The target is a PPOX class F420-dependent oxidoreductase from unclassified Halobacteriales: MAEDIPAQYHDLFDEPNFATFATKMPAGTPQQTVVWVDREERESVDRVLVNTERGRQKERNVQRDPLVGVCIIDPEDGYRYVSVRGRVEEVTAEGADDHADMLARQYMDVEEYPSREEEEGDRVVLRVEPLRVTGTESA

The starting design is a 90-residue minibinder: GESESEEEFEEEEFFEEMSEGDSYDEIIDYLQDEIKETQTMIFLVQMQIERNEKKGNPKKNAYLYAMLFELMAQLAFLLQMLEKVIEQAP

In silico complex, binder last:
Amino acid sequence: MAEDIPAQYHDLFDEPNFATFATKMPAGTPQQTVVWVDREERESVDRVLVNTERGRQKERNVQRDPLVGVCIIDPEDGYRYVSVRGRVEEVTAEGADDHADMLARQYMDVEEYPSREEEEGDRVVLRVEPLRVTGTESA
Amino acid sequence: GESESEEEFEEEEFFEEMSEGDSYDEIIDYLQDEIKETQTMIFLVQMQIERNEKKGNPKKNAYLYAMLFELMAQLAFLLQMLEKVIEQAP
Repeated sequence: MAEDIPAQYHDLFDEPNFATFATKMPAGTPQQTVVWVDREERESVDRVLVNTERGRQKERNVQRDPLVGVCIIDPEDGYRYVSVRGRVEEVTAEGADDHADMLARQYMDVEEYPSREEEEGDRVVLRVEPLRVTGTESA
Repeated sequence: GESESEEEFEEEEFFEEMSEGDSYDEIIDYLQDEIKETQTMIFLVQMQIERNEKKGNPKKNAYLYAMLFELMAQLAFLLQMLEKVIEQAP
């Protein structure tokens, strides 16, 4: 069952913070990478968006097993964090270049994602449906 | 031959952690992907550090420098492992 992201954690997703993204390797062990994230507003349950290159290990992992984790620690308060256990419900190239550019504008204040010409695969969006959302909260 | 150098022990630990049945090509592909991911993130973290300084808001840079240090250490490890795997590949 999907679980919405509590409003008290929206800033962690909406500000340009780095997130840890966990996926499962073929052997079942976790792979963790540092990623940019976005929160896609929905009327019922928001989604977490991760943008990556098709063919990267994390993308291959989620094609095999869509269960993932996303964790953001507040860079100003290491005791404040949000952790999402989720399922990748969609992997799509549709709109992925525009999404990567939008993230680059938010994170780097540039008009376009700066390394696109050096990439071998298409950009894709991993759309994560949150299943459980936990975290510490004092604000 | 069967020397017990530190280099040989580190190499054995790395291969013991790989899943059984991986070919050299699969191991090389995995390491190359991890290296590219690490290099990309180093670049992006460096740009964020510069952006934070340009905006006069460097408060997140201590966090980013720590991340950069860990990424650089990871890159060095991955490059060492790739070199050794390539030396062993047919």

The site has a hydrophobic center, formed by target F18, V34, W36 and M108, with charged residues such as E53, R56, K58 and D109 around it. The binder lays helix 2 across this surface, while helix 3 meets target F18 and the loop around P75. All structures here are computed, and each effect on binding is judged from a model's assessment of the interface rather than measured.

Each design is made from the best so far, called the reference, and compared with it. Substituted positions always belong to the binder.

Problem: What follows from L to F at position 44, Q to S at position 48 and A to Q at position 76? L44 rests against target W36 and M108, Q48 grazes target Y107 and M108, and A76 has no steady contact.

Solution: The design scores below the reference. It cannot be placed reliably on the target, so no contacts show which substitution, or combination, is responsible.

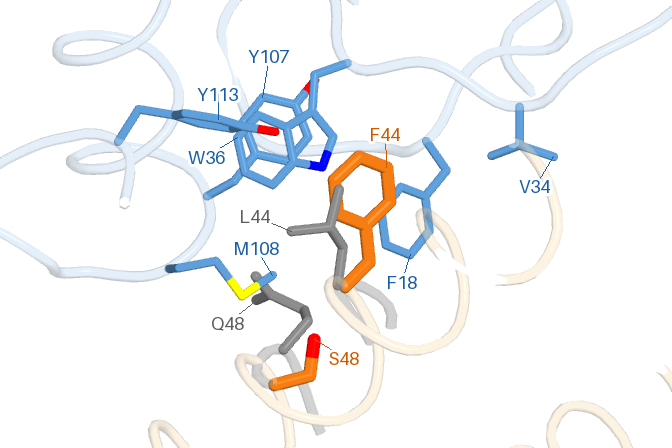
L to F at position 44 and Q to S at position 48, with old side chains gray, new ones orange, and target residues including F18, W36 and M108 blue. The close-ups each come from a single predicted structure, whose polar contacts are dashed; some don't hold up in repeat predictions, and the text doesn't count them.

Problem: Binder D33 and K36 form salt bridges with target R56 and E53, K60 hydrogen-bonds to target N17, and M67 touches target F18 and V34. How does a design fare with D to E at position 33, K to R at position 36, K to P at position 60 and M to K at position 67?

Solution: Predicted binding is reduced, and the pose is uncertain. Proline in a helix and a charge beside hydrophobic residues are plausible causes, though neither is isolated.

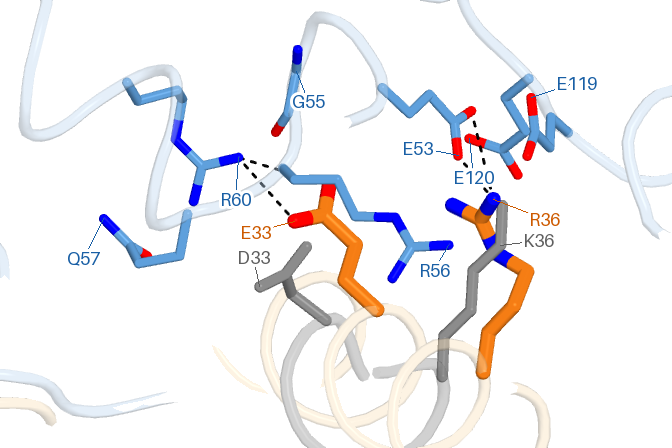
D to E at position 33 and K to R at position 36, near target E53, R56 and Q57.

Problem: Consider S to F at position 19, E to R at position 34, R to L at position 51 and K to N at position 59. S19 and K59 brush target A27 and E76, E34 hydrogen-bonds to target Q31, and R51 meets target M108 and D109. What happens?

Solution: Predicted binding is essentially unchanged, and the reference stays. Binder R34 only skims target Q31, and L51 retains target M108, suggesting that the Q31 hydrogen bond is dispensable.

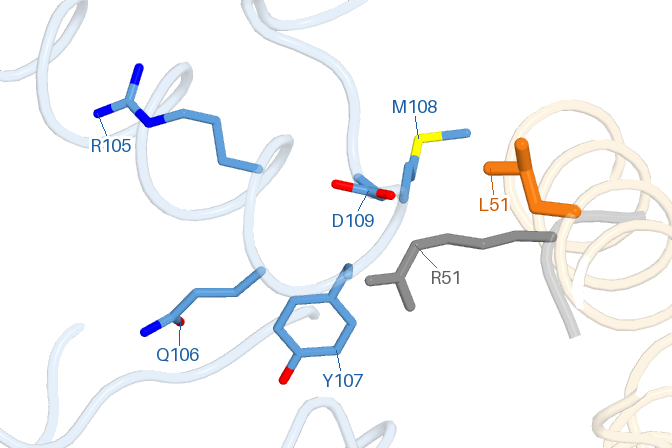
R to L at position 51, beside target M108 and D109.

Problem: Binder G21 and D22, where helix 1 ends, lack steady contacts, while K36 pairs with target E53 and lies against R56. What is the effect of G to A at position 21, D to M at position 22 and K to Y at position 36?

Solution: This is a predicted gain and becomes the reference. A21 touches target P26 and A27, M22 touches target M25 and P26, and Y36 hydrogen-bonds to target E53 while still meeting R56. Some contacts elsewhere lapse. Added nonpolar contact may help, as may removing a positive charge beside target R56.

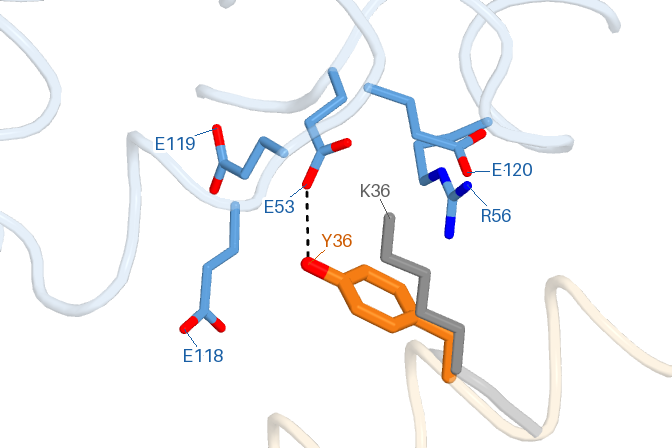
K to Y at position 36, with target E53 and R56.

Problem: In helix 2, M41 sits against target F18 and V34. What does M to A at position 41 do?

Solution: It is expected to enhance affinity and is carried forward. A41 touches only target V34, but binder E37 and F43 regain target T33 and P114, while positions 21 and 22 lose contacts. A smaller side chain probably lets helix 2 settle better.

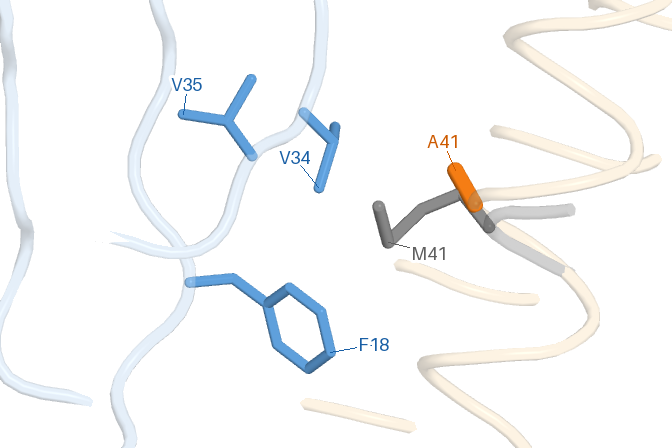
M to A at position 41, facing target F18 and V34.

Problem: Binder D29 and K55 form salt bridges with target R60 and D109, Y36 bonds to target E53, and F43 touches target P114. What comes of D to G at position 29, Y to D at position 36, F to Y at position 43 and K to L at position 55?

Solution: The design underperforms in silico. D36 pairs with target R56 and Y43 meets target M108, but the salt bridges to target R60 and D109 disappear, which may outweigh those additions.

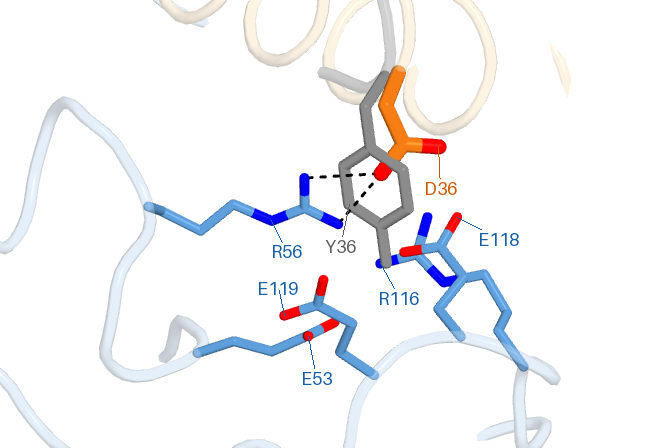
Y to D at position 36, near target E53 and R56.

Problem: Take E to D at position 37, V to N at position 45 and Q to L at position 48. E37 pairs with target K58, V45 and Q48 touch target F18, and Q48 also hydrogen-bonds to the target backbone at P16. How does the design compare?

Solution: It scores far below the reference, with no dependable pose. Polar asparagine against target F18 is one plausible cause.

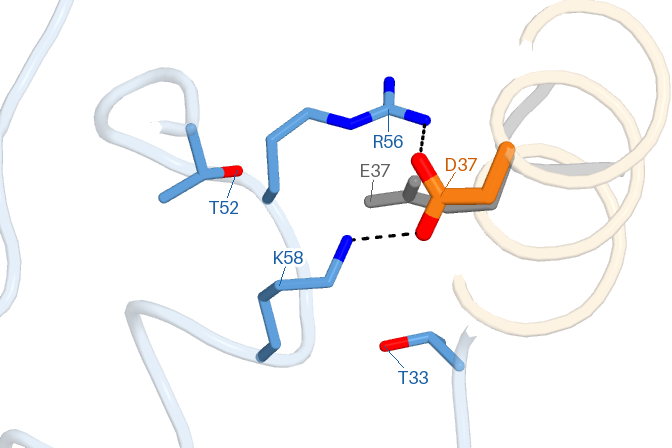
E to D at position 37, with target T33 and K58.

Problem: Binder E37, R51 and K60 pair with target K58, D109 and E15, respectively, and M67 touches target F18 and V34. What results from E to D at position 37, R to H at position 51, K to R at position 60 and M to L at position 67?

Solution: The design scores about level with the reference and is not kept. D37 and R60 preserve their salt bridges, L67 keeps the hydrophobic contacts, and H51 bonds to the backbone of target M108. Largely conserved chemistry probably explains the tolerance.

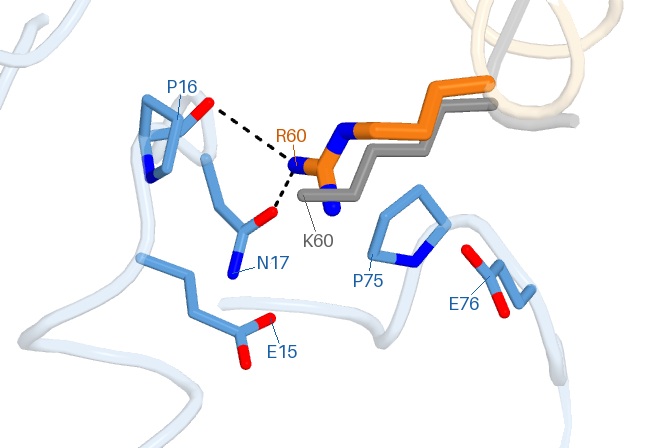
K to R at position 60, near target E15, P16 and N17.

Problem: Binder M18 has no steady partner, and Y63 leans on target P75. What do M to N at position 18 and Y to F at position 63 yield?

Solution: The result is a predicted loss. N18 grazes target A27, F63 adds target I73, and binder Y30 loses target Q57. These small shifts do not clearly explain it.

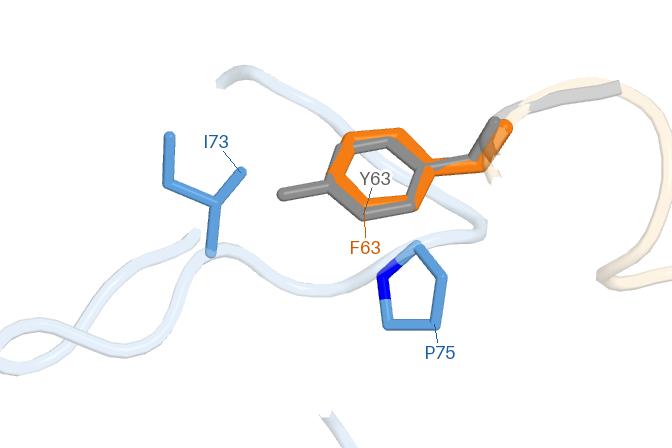
Y to F at position 63, beside target I73 and P75.

Problem: What about Y to F at position 63 alone, changing only the ring that meets target P75?

Solution: Predicted binding is about the same, so the reference stands. F63 again reaches target I73 and P75. The hydroxyl seems unnecessary, and the preceding loss probably involves binder N18 in that setting.

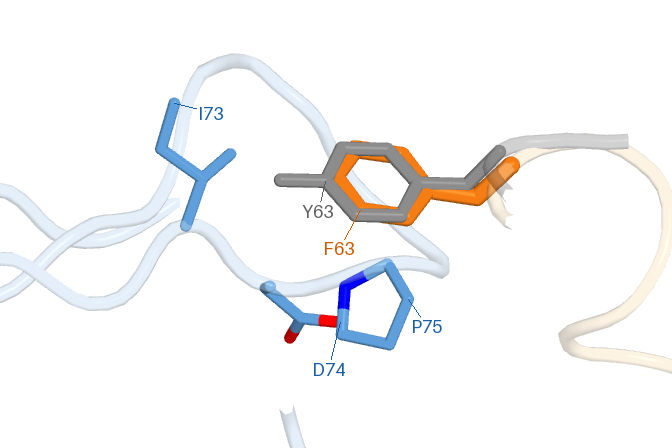
Y to F at position 63, with target I73, D74 and P75.

Problem: Binder Y36 bonds to target E53, while R51 and K60 pair with target D109 and E15. How do Y to R at position 36, R to S at position 51 and K to Y at position 60 perform?

Solution: Predicted binding is greatly reduced, and no trustworthy placement emerges. Removing two positive charges that face acidic target residues may contribute, as may putting arginine near target R56.

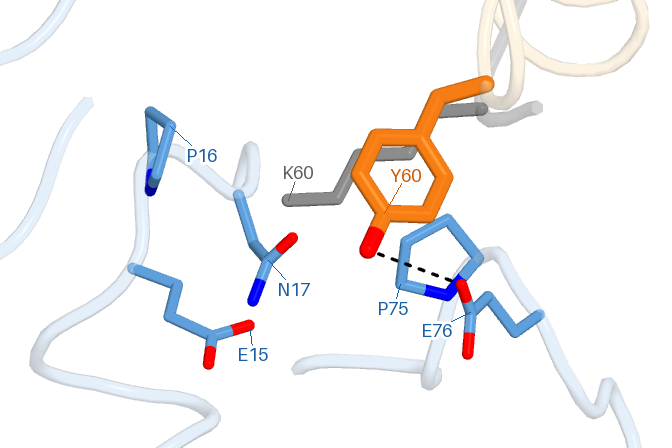
K to Y at position 60, near target E15 and E76.

Problem: In the binder loop, K59 pairs with target E76, and neighboring K60 pairs with target E15. What follows from K to R at position 59 and K to V at position 60?

Solution: A large predicted loss follows. R59 has no steady contact, and V60 touches target P75 and E76 but cannot pair with E15. Salt bridges to target D109 also vanish. Since earlier designs tolerate N59 and R60, losing the charge at position 60 is the likelier cause.

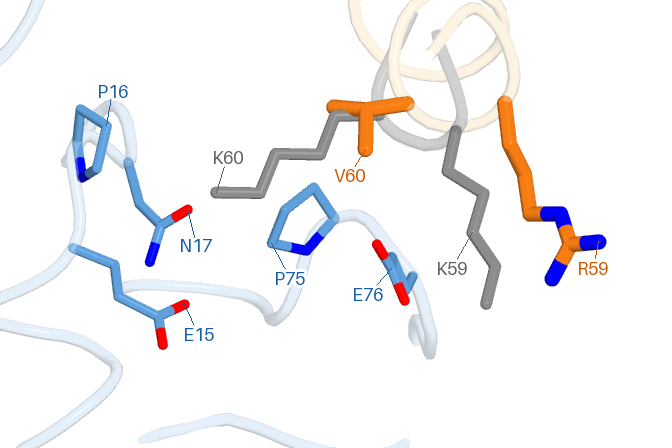
K to V at position 60 and K to R at position 59, with target E15, P75 and E76.

Problem: Binder E17 makes no lasting contact, while L44 lies among target F18, W36 and M108. What is the effect of E to I at position 17 and L to F at position 44?

Solution: The design outperforms the reference in silico and replaces it. I17 has no steady partner, whereas F44 keeps leucine's contacts and adds target Y113. The ring plausibly fills this aromatic patch better, although it is not tested alone and also appears in the first, lower-scoring design.

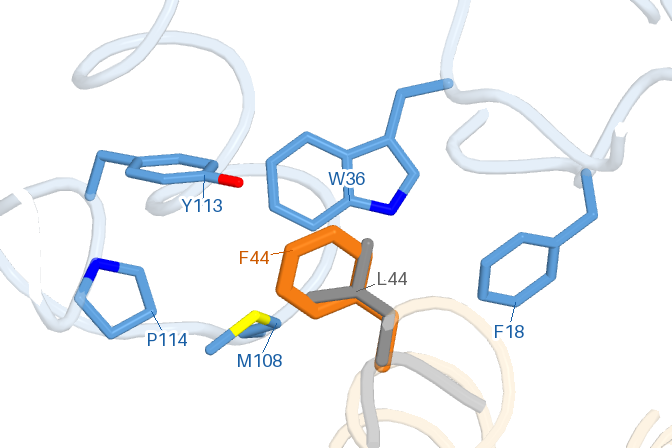
L to F at position 44, among target F18, W36, M108 and Y113.

Problem: Binder Y30 and M47 rest on target M25 and M108, while A21 and K55 skim target A27 and D109. What happens with A to G at position 21, Y to K at position 30, M to G at position 47 and K to R at position 55?

Solution: Predicted binding falls sharply, leaving the pose unresolved. Glycine may destabilize helix 2, and lysine may suit target M25 less well than an aromatic ring does.

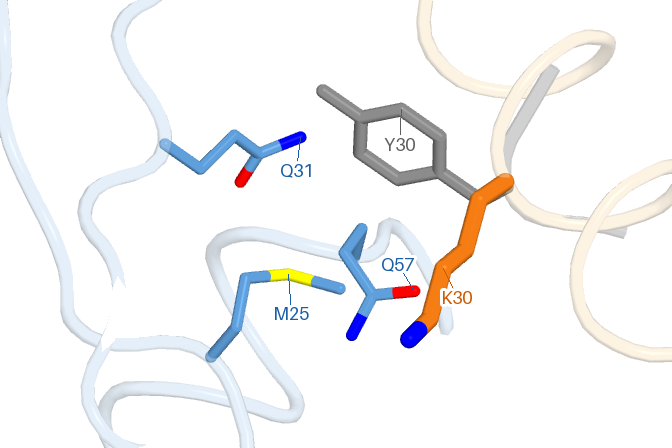
Y to K at position 30, laid onto the earlier design's pose, near target M25, Q31 and Q57.

Problem: Binder E37 touches target T33 and pairs with K58 in the reference, while Y63 still rests on target P75. With F44 now present, what does Y to F at position 63 do?

Solution: Again there is no clear predicted change, and tyrosine stays. F63 adds target I73, a contact that apparently contributes little.

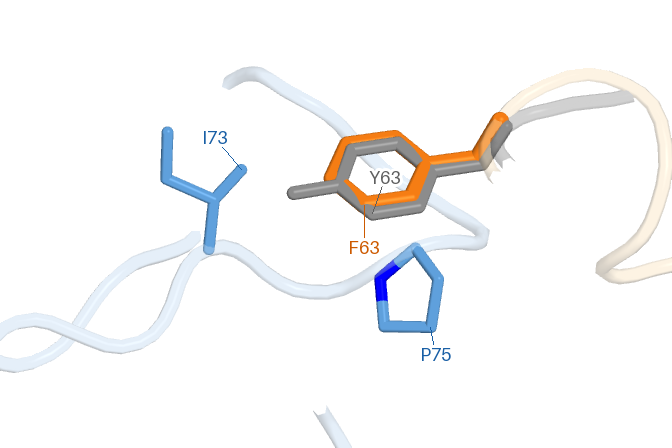
Y to F at position 63, against target I73 and P75.

Problem: How does Y in place of E at position 37, the partner of target T33 and K58, affect the design?

Solution: The substitution is expected to reduce affinity greatly, and the binder cannot be positioned with confidence. Aspartate is tolerated here in one earlier design, so lost negative charge, added bulk or both probably account for the drop.

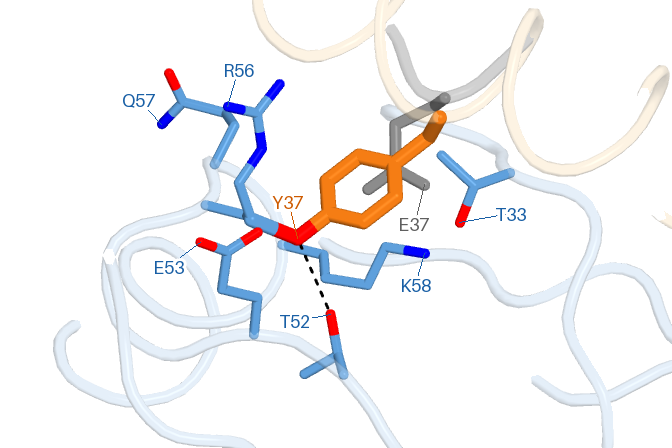
E to Y at position 37, with target T33, R56 and K58.

Problem: Consider M to N at position 18, M to D at position 47, Q to S at position 48 and M to L at position 67. M18 has no steady contact, M47 touches target M108, Q48 bonds to the backbone of target P16, and both Q48 and M67 meet target F18. What results?

Solution: Predicted binding is improved, making this the reference. N18 has no steady partner, D47 retains target M108, and S48 keeps target F18 without the backbone bond. Binder L67 adds target V34 and Y63 gains target I73, while F43 loses target P114. Helix 3 may fit more closely, but no single substitution can take the credit.

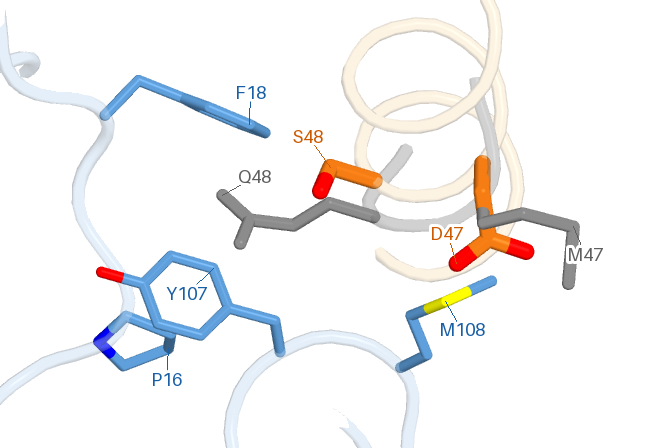
Q to S at position 48 and M to D at position 47, near target P16, F18 and M108.

Problem: In helix 3, L64 contacts target F18, while K84 has no regular partner. What comes of L to N at position 64 and K to Y at position 84?

Solution: The design scores far below the reference and adopts a different pose. Neither new residue holds a target contact. Losing leucine's hydrophobic contact with target F18 is the likely cause.

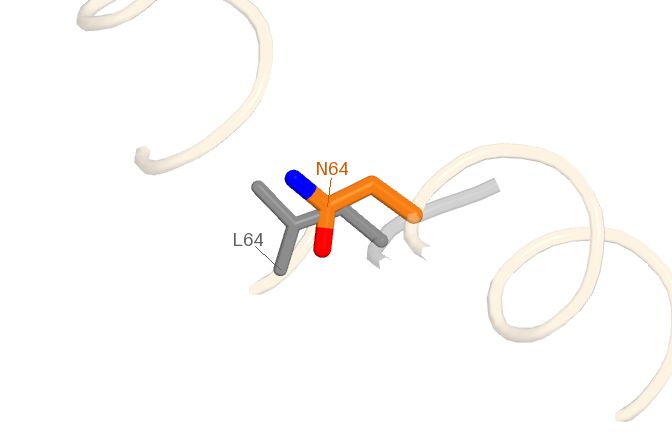
L to N at position 64, with the old binder laid onto the new pose and no target residue close enough to draw.

The best design overall, which scores far above the start and has a confidently predicted interface, is: GESESEEEFEEEEFFEINSEAMSYDEIIDYLQDEIYETQTAIFFVQDSIERNEKKGNPKKNAYLYALLFELMAQLAFLLQMLEKVIEQAP

It carries forward I17, N18, A21, M22, Y36, A41, F44, D47, S48 and L67.

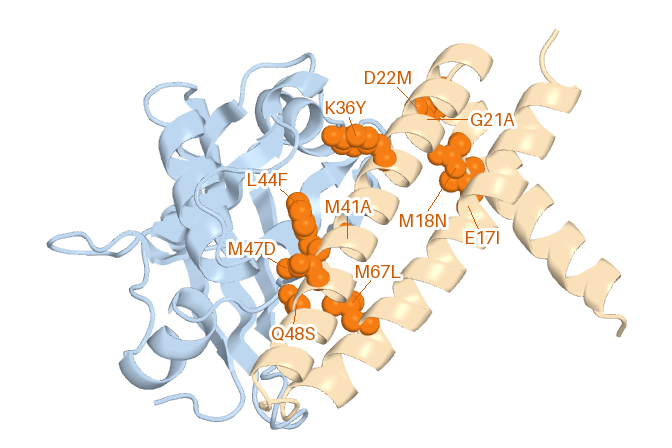
The final complex, with the target pale blue, the binder pale orange and side chains that differ from the start as orange spheres.

The predictions favor a hydrophobic binder face with side chains sized to fit: small alanine at position 41 against target V34, phenylalanine at 44 among target F18, W36, M108 and Y113, and nonpolar residues at 45, 64 and 67 around target F18. Only the alanine's benefit is shown in isolation.

Around that center, they favor complementary charges: an acid at binder position 37 for target K58, lysine or arginine at 60 for target E15, and probably acids at 29 and 33 for target R60 and R56. Tyrosine suits positions 30 and 36, and either tyrosine or phenylalanine serves at 63. Binder R51 and K55 pair with target D109, although position 51 tolerates some change.

The predictions disfavor tyrosine at position 37 and, on the weaker evidence of combined substitutions, asparagine at 45 or 64, an uncharged residue at 60, lysine at 67, and glycine or proline within the two contacting helices.